# Side-chain changes in an antibody Fv against a bacterial glyoxalase-like protein

The target is a bacterial enzyme of the catechol 2,3-dioxygenase-like lactoylglutathione lyase family, possibly a single domain of it. The site covers a helix near the N-terminus and the neighboring loops and strands.

Target sequence: MPLDHIVTFLLTQNPDAATRFYRDMLGFTFVRDDGFALVFDLHGTPLRIGKVPSHTPAQNTVLGWEVSDMKAVVAELSAKGVAFERYPNMGQDEQGICTFPTGDKVAWFKDPDGNVLSLSQHAAV

Starting Fv: VH: EVQLQQSGAELVKPGASVKLSCTASGFDITTYDMHWVKQRPEQGLEWIGRIWTYNGWTRYDPKFQGKATITADTSSNSAYLQVSSLTSEDTAVYYCARVDYSDYDDYYWGQGTSVTVSS VL: DIQMTQTTSSLSASLGDRVTISCRASQDIKKFLNWYQQKPDGTVKLLIYYTSLLQSGVPSRFSGSGSGTDYSLTISNLEQEDVATYFCQQEQSDVRTFGGGTKLEIK

The helix presents Pro15, Asp16, Ala17 and Arg20, with Gln13 and Asn14 just before it and Phe36, Lys51 and Pro53 nearby. Antibody residues are marked VH or VL and numbered sequentially along each chain; unmarked residues belong to the target.

All structures and outcomes here come from computation, and no affinity has been measured. Each variant is built on and compared with the template, the best design up to that point.

## 1. VL R96F

VL Arg96, in CDR-L3, packs against Asp16 and forms a salt bridge with it. The variant comes out far ahead in the prediction and becomes the template.

VL Phe96 still rests against Asp16, and VH Arg50 gains contact with Pro15. Since VH Arg50 also pairs with Asp16 in the starting design, a second arginine may be redundant, and a neutral ring may fill the space better.

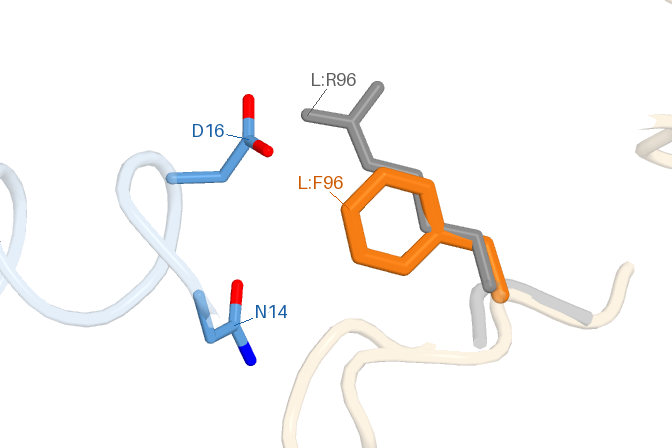
VL R96F beside Asn14 and Asp16, with the old side chain gray, the new one orange and target residues blue. In every panel, a dashed line is a polar contact in that particular model; some don't hold up in repeat predictions, and the text doesn't count them.

## 2. VH D106Q + VL E91H + VL D94I

VH Asp106, in CDR-H3, has no steady target contact. In CDR-L3, VL Glu91 forms a salt bridge with Arg20 and a backbone hydrogen bond to Asn14, while lying close to the like-charged Asp16. VL Asp94 hydrogen-bonds to Gln13 and touches Asn14.

The modelled interface deteriorates sharply, and no reliable pose emerges. Stripping acids from the polar contacts is a plausible cause, but the changes cannot be separated.

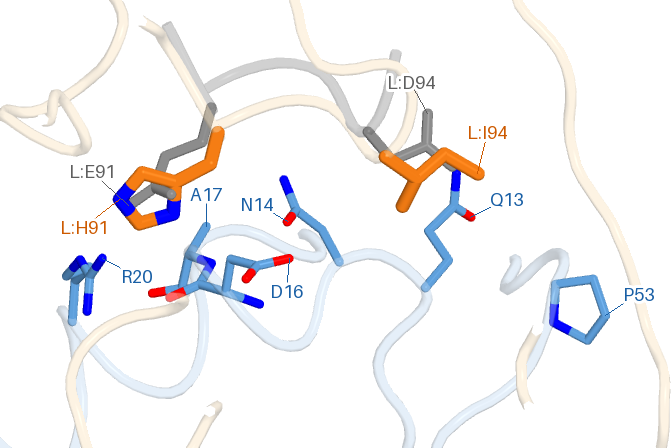
VL E91H + VL D94I overlaid on the template pose, near Gln13, Asn14, Asp16 and Arg20.

## 3. VL Y49Q

VL Tyr49 is a framework residue lying against Arg20. Glutamine here is predicted to diminish binding greatly, leaving the placement of the Fv uncertain. An aromatic face suits arginine's flat, charged end, and a flexible amide is probably a poor substitute.

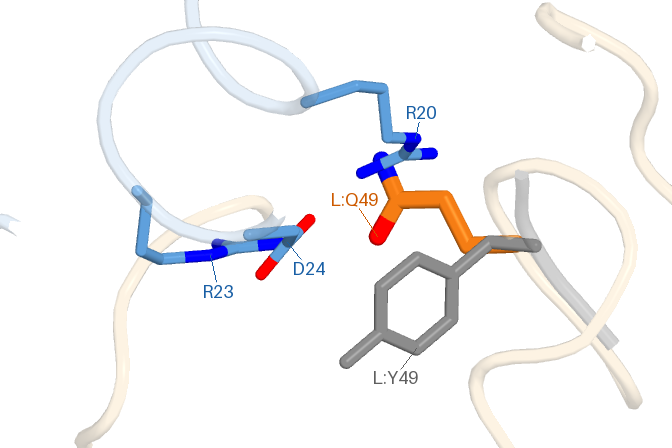
VL Y49Q overlaid on the template pose, with Arg20, Arg23 and Asp24.

## 4. VL F32S

VL Phe32, in CDR-L1, contacts Ala17, Arg20 and Pro112. The serine variant falls far behind in the prediction and has no dependable binding geometry. Serine is presumably too small and polar to cover this patch between the helix and the Pro112 loop.

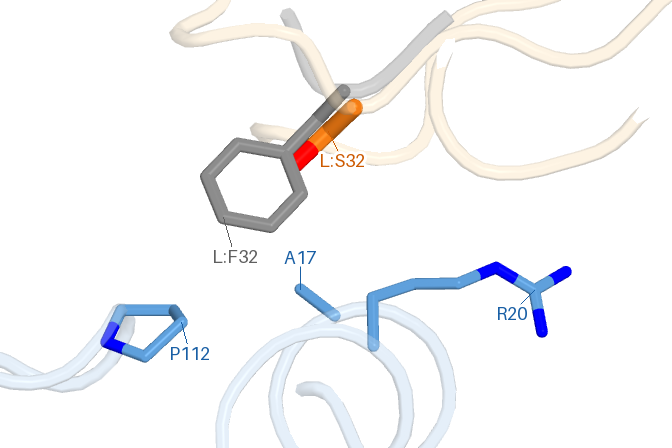
VL F32S overlaid on the template pose, facing Ala17, Arg20 and Pro112.

## 5. VL E91D

This change keeps the charge of VL Glu91, the partner of Arg20, but shortens it by a methylene. The variant is expected to be a much weaker binder, and its pose is unresolved. The shorter acid may fail to reach Arg20 while still being repelled by Asp16.

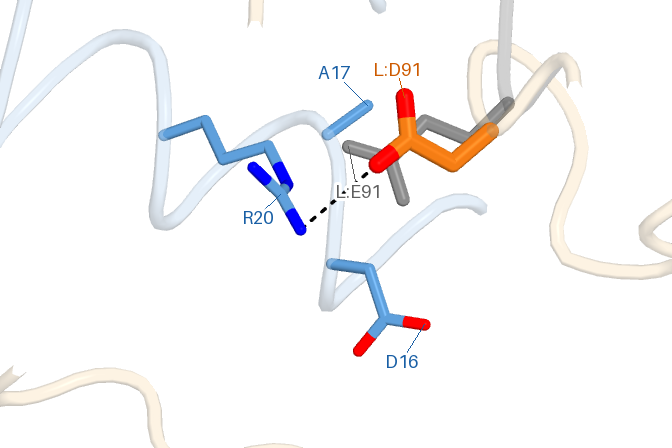
VL E91D with Asp16, Ala17 and Arg20.

## 6. VH W52P

VH Trp52, in CDR-H2, spreads across Pro15, Lys51, Val52 and Pro53. With proline, the modelled interface deteriorates severely and no convincing complex forms. The change removes a broad nonpolar surface and constrains the backbone, either of which could account for the result.

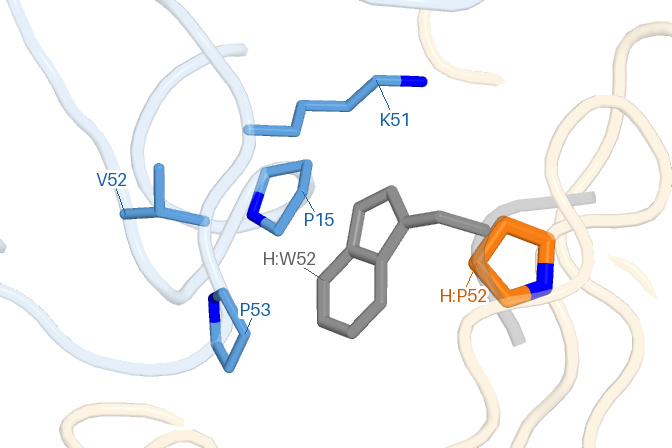
VH W52P with Pro15, Lys51, Val52 and Pro53.

## 7. VH Y54F + VH S102Y + VL E91L

VH Tyr54, in CDR-H2, lies on Gly35 and Phe36. VH Ser102, in CDR-H3, touches Phe30, and VL Glu91 pairs with Arg20.

Together the changes are predicted to diminish binding heavily, with no trustworthy pose. Leucine cannot form the salt bridge, and tyrosine may crowd Phe30, though no single change can be blamed.

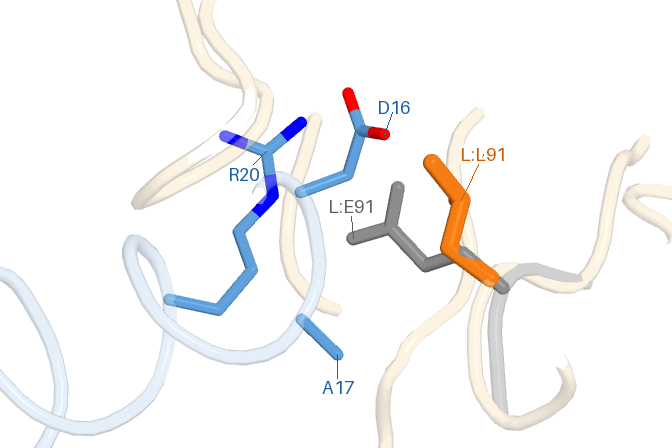
VL E91L overlaid on the template pose, near Asp16, Ala17 and Arg20.

## 8. VL D94N

VL Asp94 sits against Gln13 and Asn14, hydrogen-bonding to the former. Its amide counterpart comes out far behind in the prediction, without a settled pose. The shapes are nearly identical, so the charge or the extra hydrogen-bond acceptor of the carboxylate probably matters.

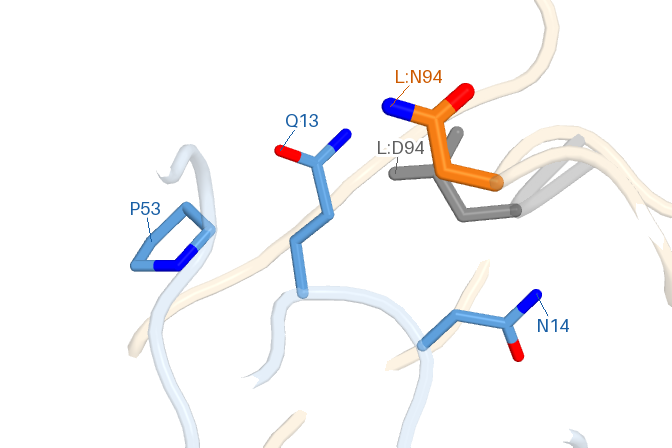
VL D94N overlaid on the template pose, with Gln13, Asn14 and Pro53.

## 9. VH D33E

VH Asp33, in CDR-H1, forms a salt bridge with Lys51 and lies near the target's own Asp33. Lengthening it is expected to give a much weaker binder, and the Fv cannot be placed with confidence. Glutamate may overshoot Lys51 or push its charge closer to the target's acid.

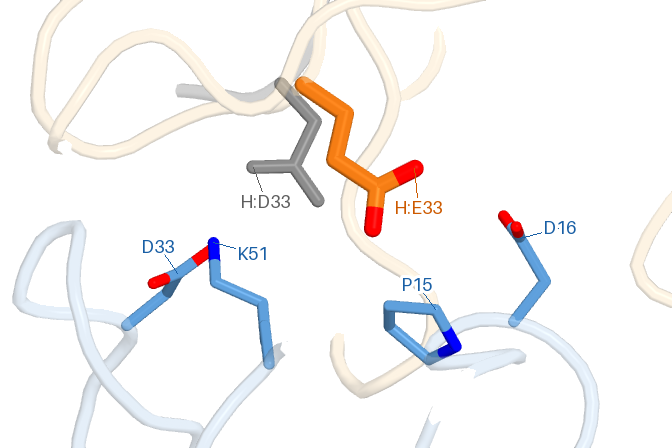
VH D33E overlaid on the template pose, with the target's Pro15, Asp16, Asp33 and Lys51.

## 10. VH Y54K

The ring of VH Tyr54 contacts the loop residues Gly35 and Phe36. Lysine is predicted to boost binding, and this variant becomes the template.

VH Lys54 touches the same residues, while VH Tyr107 gains a hydrogen bond to Asp16. A flexible, positive side chain may suit a loop that also carries Asp34, although no salt bridge appears there.

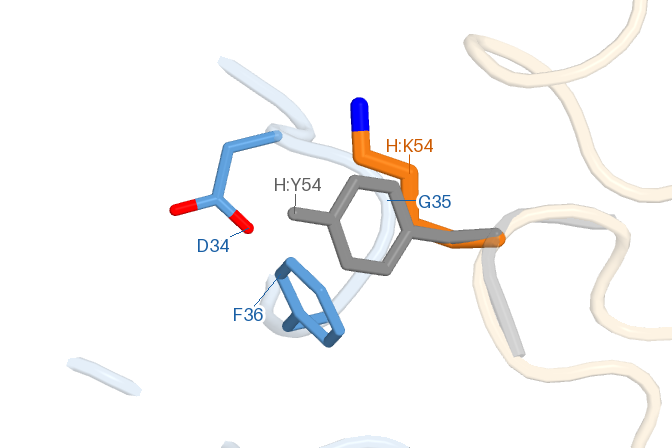
VH Y54K beside Asp34, Gly35 and Phe36.

## 11. VH D106Y + VL E91Y + VL S93L

In the current template, VH Asp106 and VL Glu91 both form salt bridges with Arg20, and VL Ser93 only grazes Asn14. The variant lands far behind in the prediction.

VH Tyr106 merely brushes Asp16 and Arg20. VL Tyr91 keeps the backbone bond to Asn14 and packs against Asp16 and Ala17, while VL Leu93 remains marginal. VH Trp52 loses Pro15, and VL Leu53 loses Asp24. Depriving Arg20 of these acidic partners is a likely cause, though the changes are not isolated.

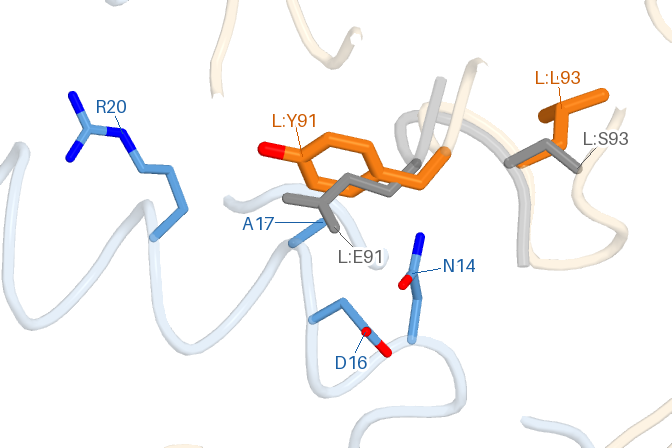
VL E91Y + VL S93L with Asn14, Asp16, Ala17 and Arg20.

## 12. VH R50G

VH Arg50, in CDR-H2, lies against Pro15 and forms a salt bridge with Asp16. The modelled interface deteriorates greatly with glycine.

VH Gly50 makes no lasting contact. VL Ser93 gains a backbone hydrogen bond to Asn14, but VL Asp94 stops packing on that residue. With VL Arg96 already gone, Asp16 probably depends on this arginine to balance its charge.

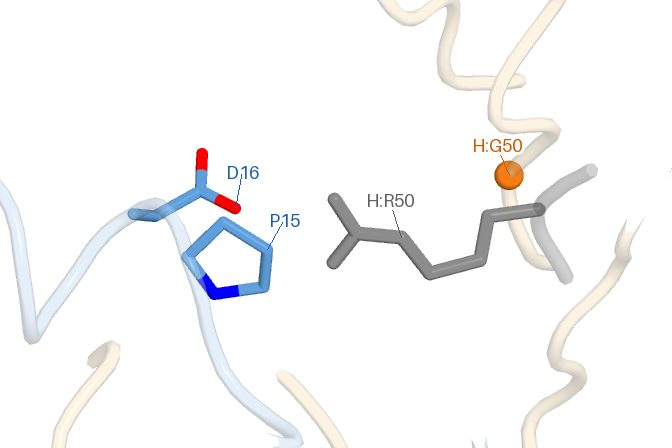
VH R50G facing Pro15 and Asp16.

## 13. VH T30I + VL Y50L + VL L53Y

VH Thr30, in CDR-H1, has no steady contact. In CDR-L2, VL Tyr50 touches Arg20 and Met25, and VL Leu53 touches Asp24. The variant is expected to be a stronger binder, and all three changes enter the template.

VH Ile30 still makes no regular contact. VL Leu50 retains Arg20 and Met25, and VL Tyr53 adds a hydrogen bond to the backbone of Asp24. VL Phe32 extends to Phe21 and Met25, and VL Lys31 reaches Gly81, although VH Asp106 loses its salt bridge with Arg20. A smaller residue at VL 50 may let CDR-L1 settle closer, but the credit belongs to the set.

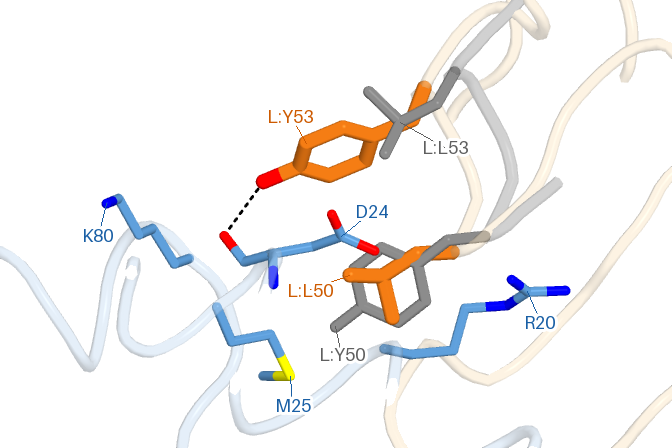
VL Y50L + VL L53Y with Arg20, Asp24, Met25 and Lys80.

## 14. VH K54W

VH Lys54 rests on Gly35 and Phe36. Tryptophan comes out behind in the prediction.

VH Trp54 keeps those contacts, while VL Lys31 loses Gly81. The local contacts do not explain the decline. Both tyrosine and tryptophan trail lysine here, suggesting that charge or flexibility counts for more than ring area.

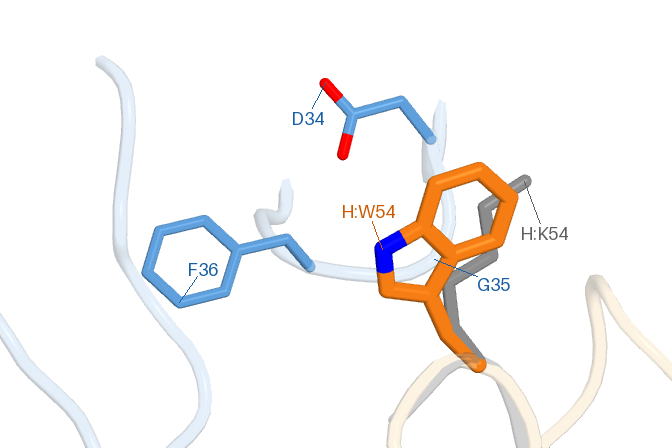
VH K54W beside Asp34, Gly35 and Phe36.

## 15. VH S102L + VL F32L + VL S93R

VH Ser102 touches Phe30, and VL Ser93 makes a backbone hydrogen bond to Asn14. VL Phe32 now spans Ala17, Arg20, Phe21, Met25 and Pro112.

This combination is predicted to diminish binding sharply and yields no credible pose. Losing the VL Phe32 ring would fit the earlier serine result, but the other changes may contribute.

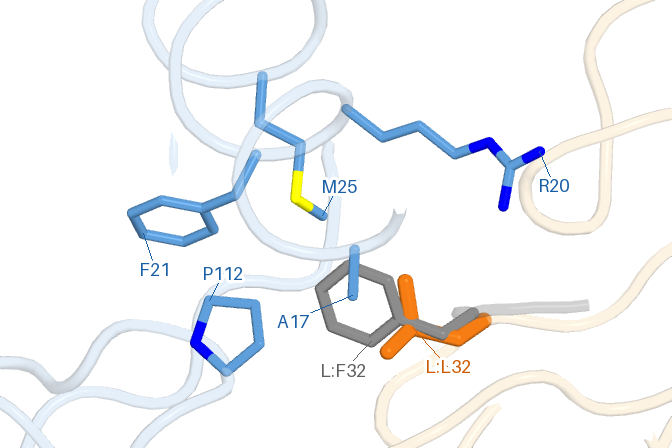
VL F32L overlaid on the template pose, with Ala17, Arg20, Phe21, Met25 and Pro112.

## What the predictions favor at this site

The best design is variant 13, carrying VH T30I + VH Y54K + VL Y50L + VL L53Y + VL R96F. Its interface is confidently modelled, and it comes out far ahead of the starting Fv in the prediction.

Final Fv: VH: EVQLQQSGAELVKPGASVKLSCTASGFDIITYDMHWVKQRPEQGLEWIGRIWTKNGWTRYDPKFQGKATITADTSSNSAYLQVSSLTSEDTAVYYCARVDYSDYDDYYWGQGTSVTVSS VL: DIQMTQTTSSLSASLGDRVTISCRASQDIKKFLNWYQQKPDGTVKLLIYLTSYLQSGVPSRFSGSGSGTDYSLTISNLEQEDVATYFCQQEQSDVFTFGGGTKLEIK

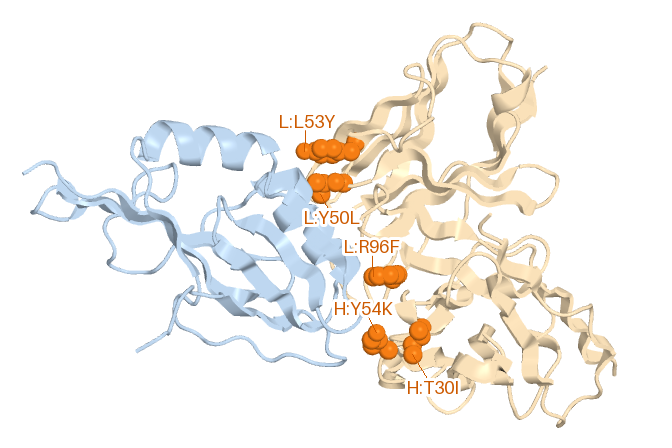
The final complex, with the target pale blue, the Fv pale orange and side chains that differ from the start as orange spheres.

The predictions favor well-placed charges: arginine at VH 50 for Asp16, glutamate at VL 91 for Arg20, and aspartate at VH 33 for Lys51 and at VL 94 for Gln13. They also favor aromatic cover from VH Trp52 over Pro15 and Pro53, VL Tyr49 against Arg20, and VL Phe32 between the helix and Pro112. VH Trp57 and VH Tyr101 also pack against the target, but are untested.

Phenylalanine is preferred to arginine at VL 96, and lysine to tyrosine or tryptophan at VH 54. VL Leu50 and VL Tyr53 suit the end of the helix, though they are tested only together with VH Ile30.

The changes to avoid are shrinking the rings at VH 52, VL 32 and VL 49, removing VH Arg50, and altering the length or charge of the key acids, where even conservative swaps are predicted to weaken binding greatly.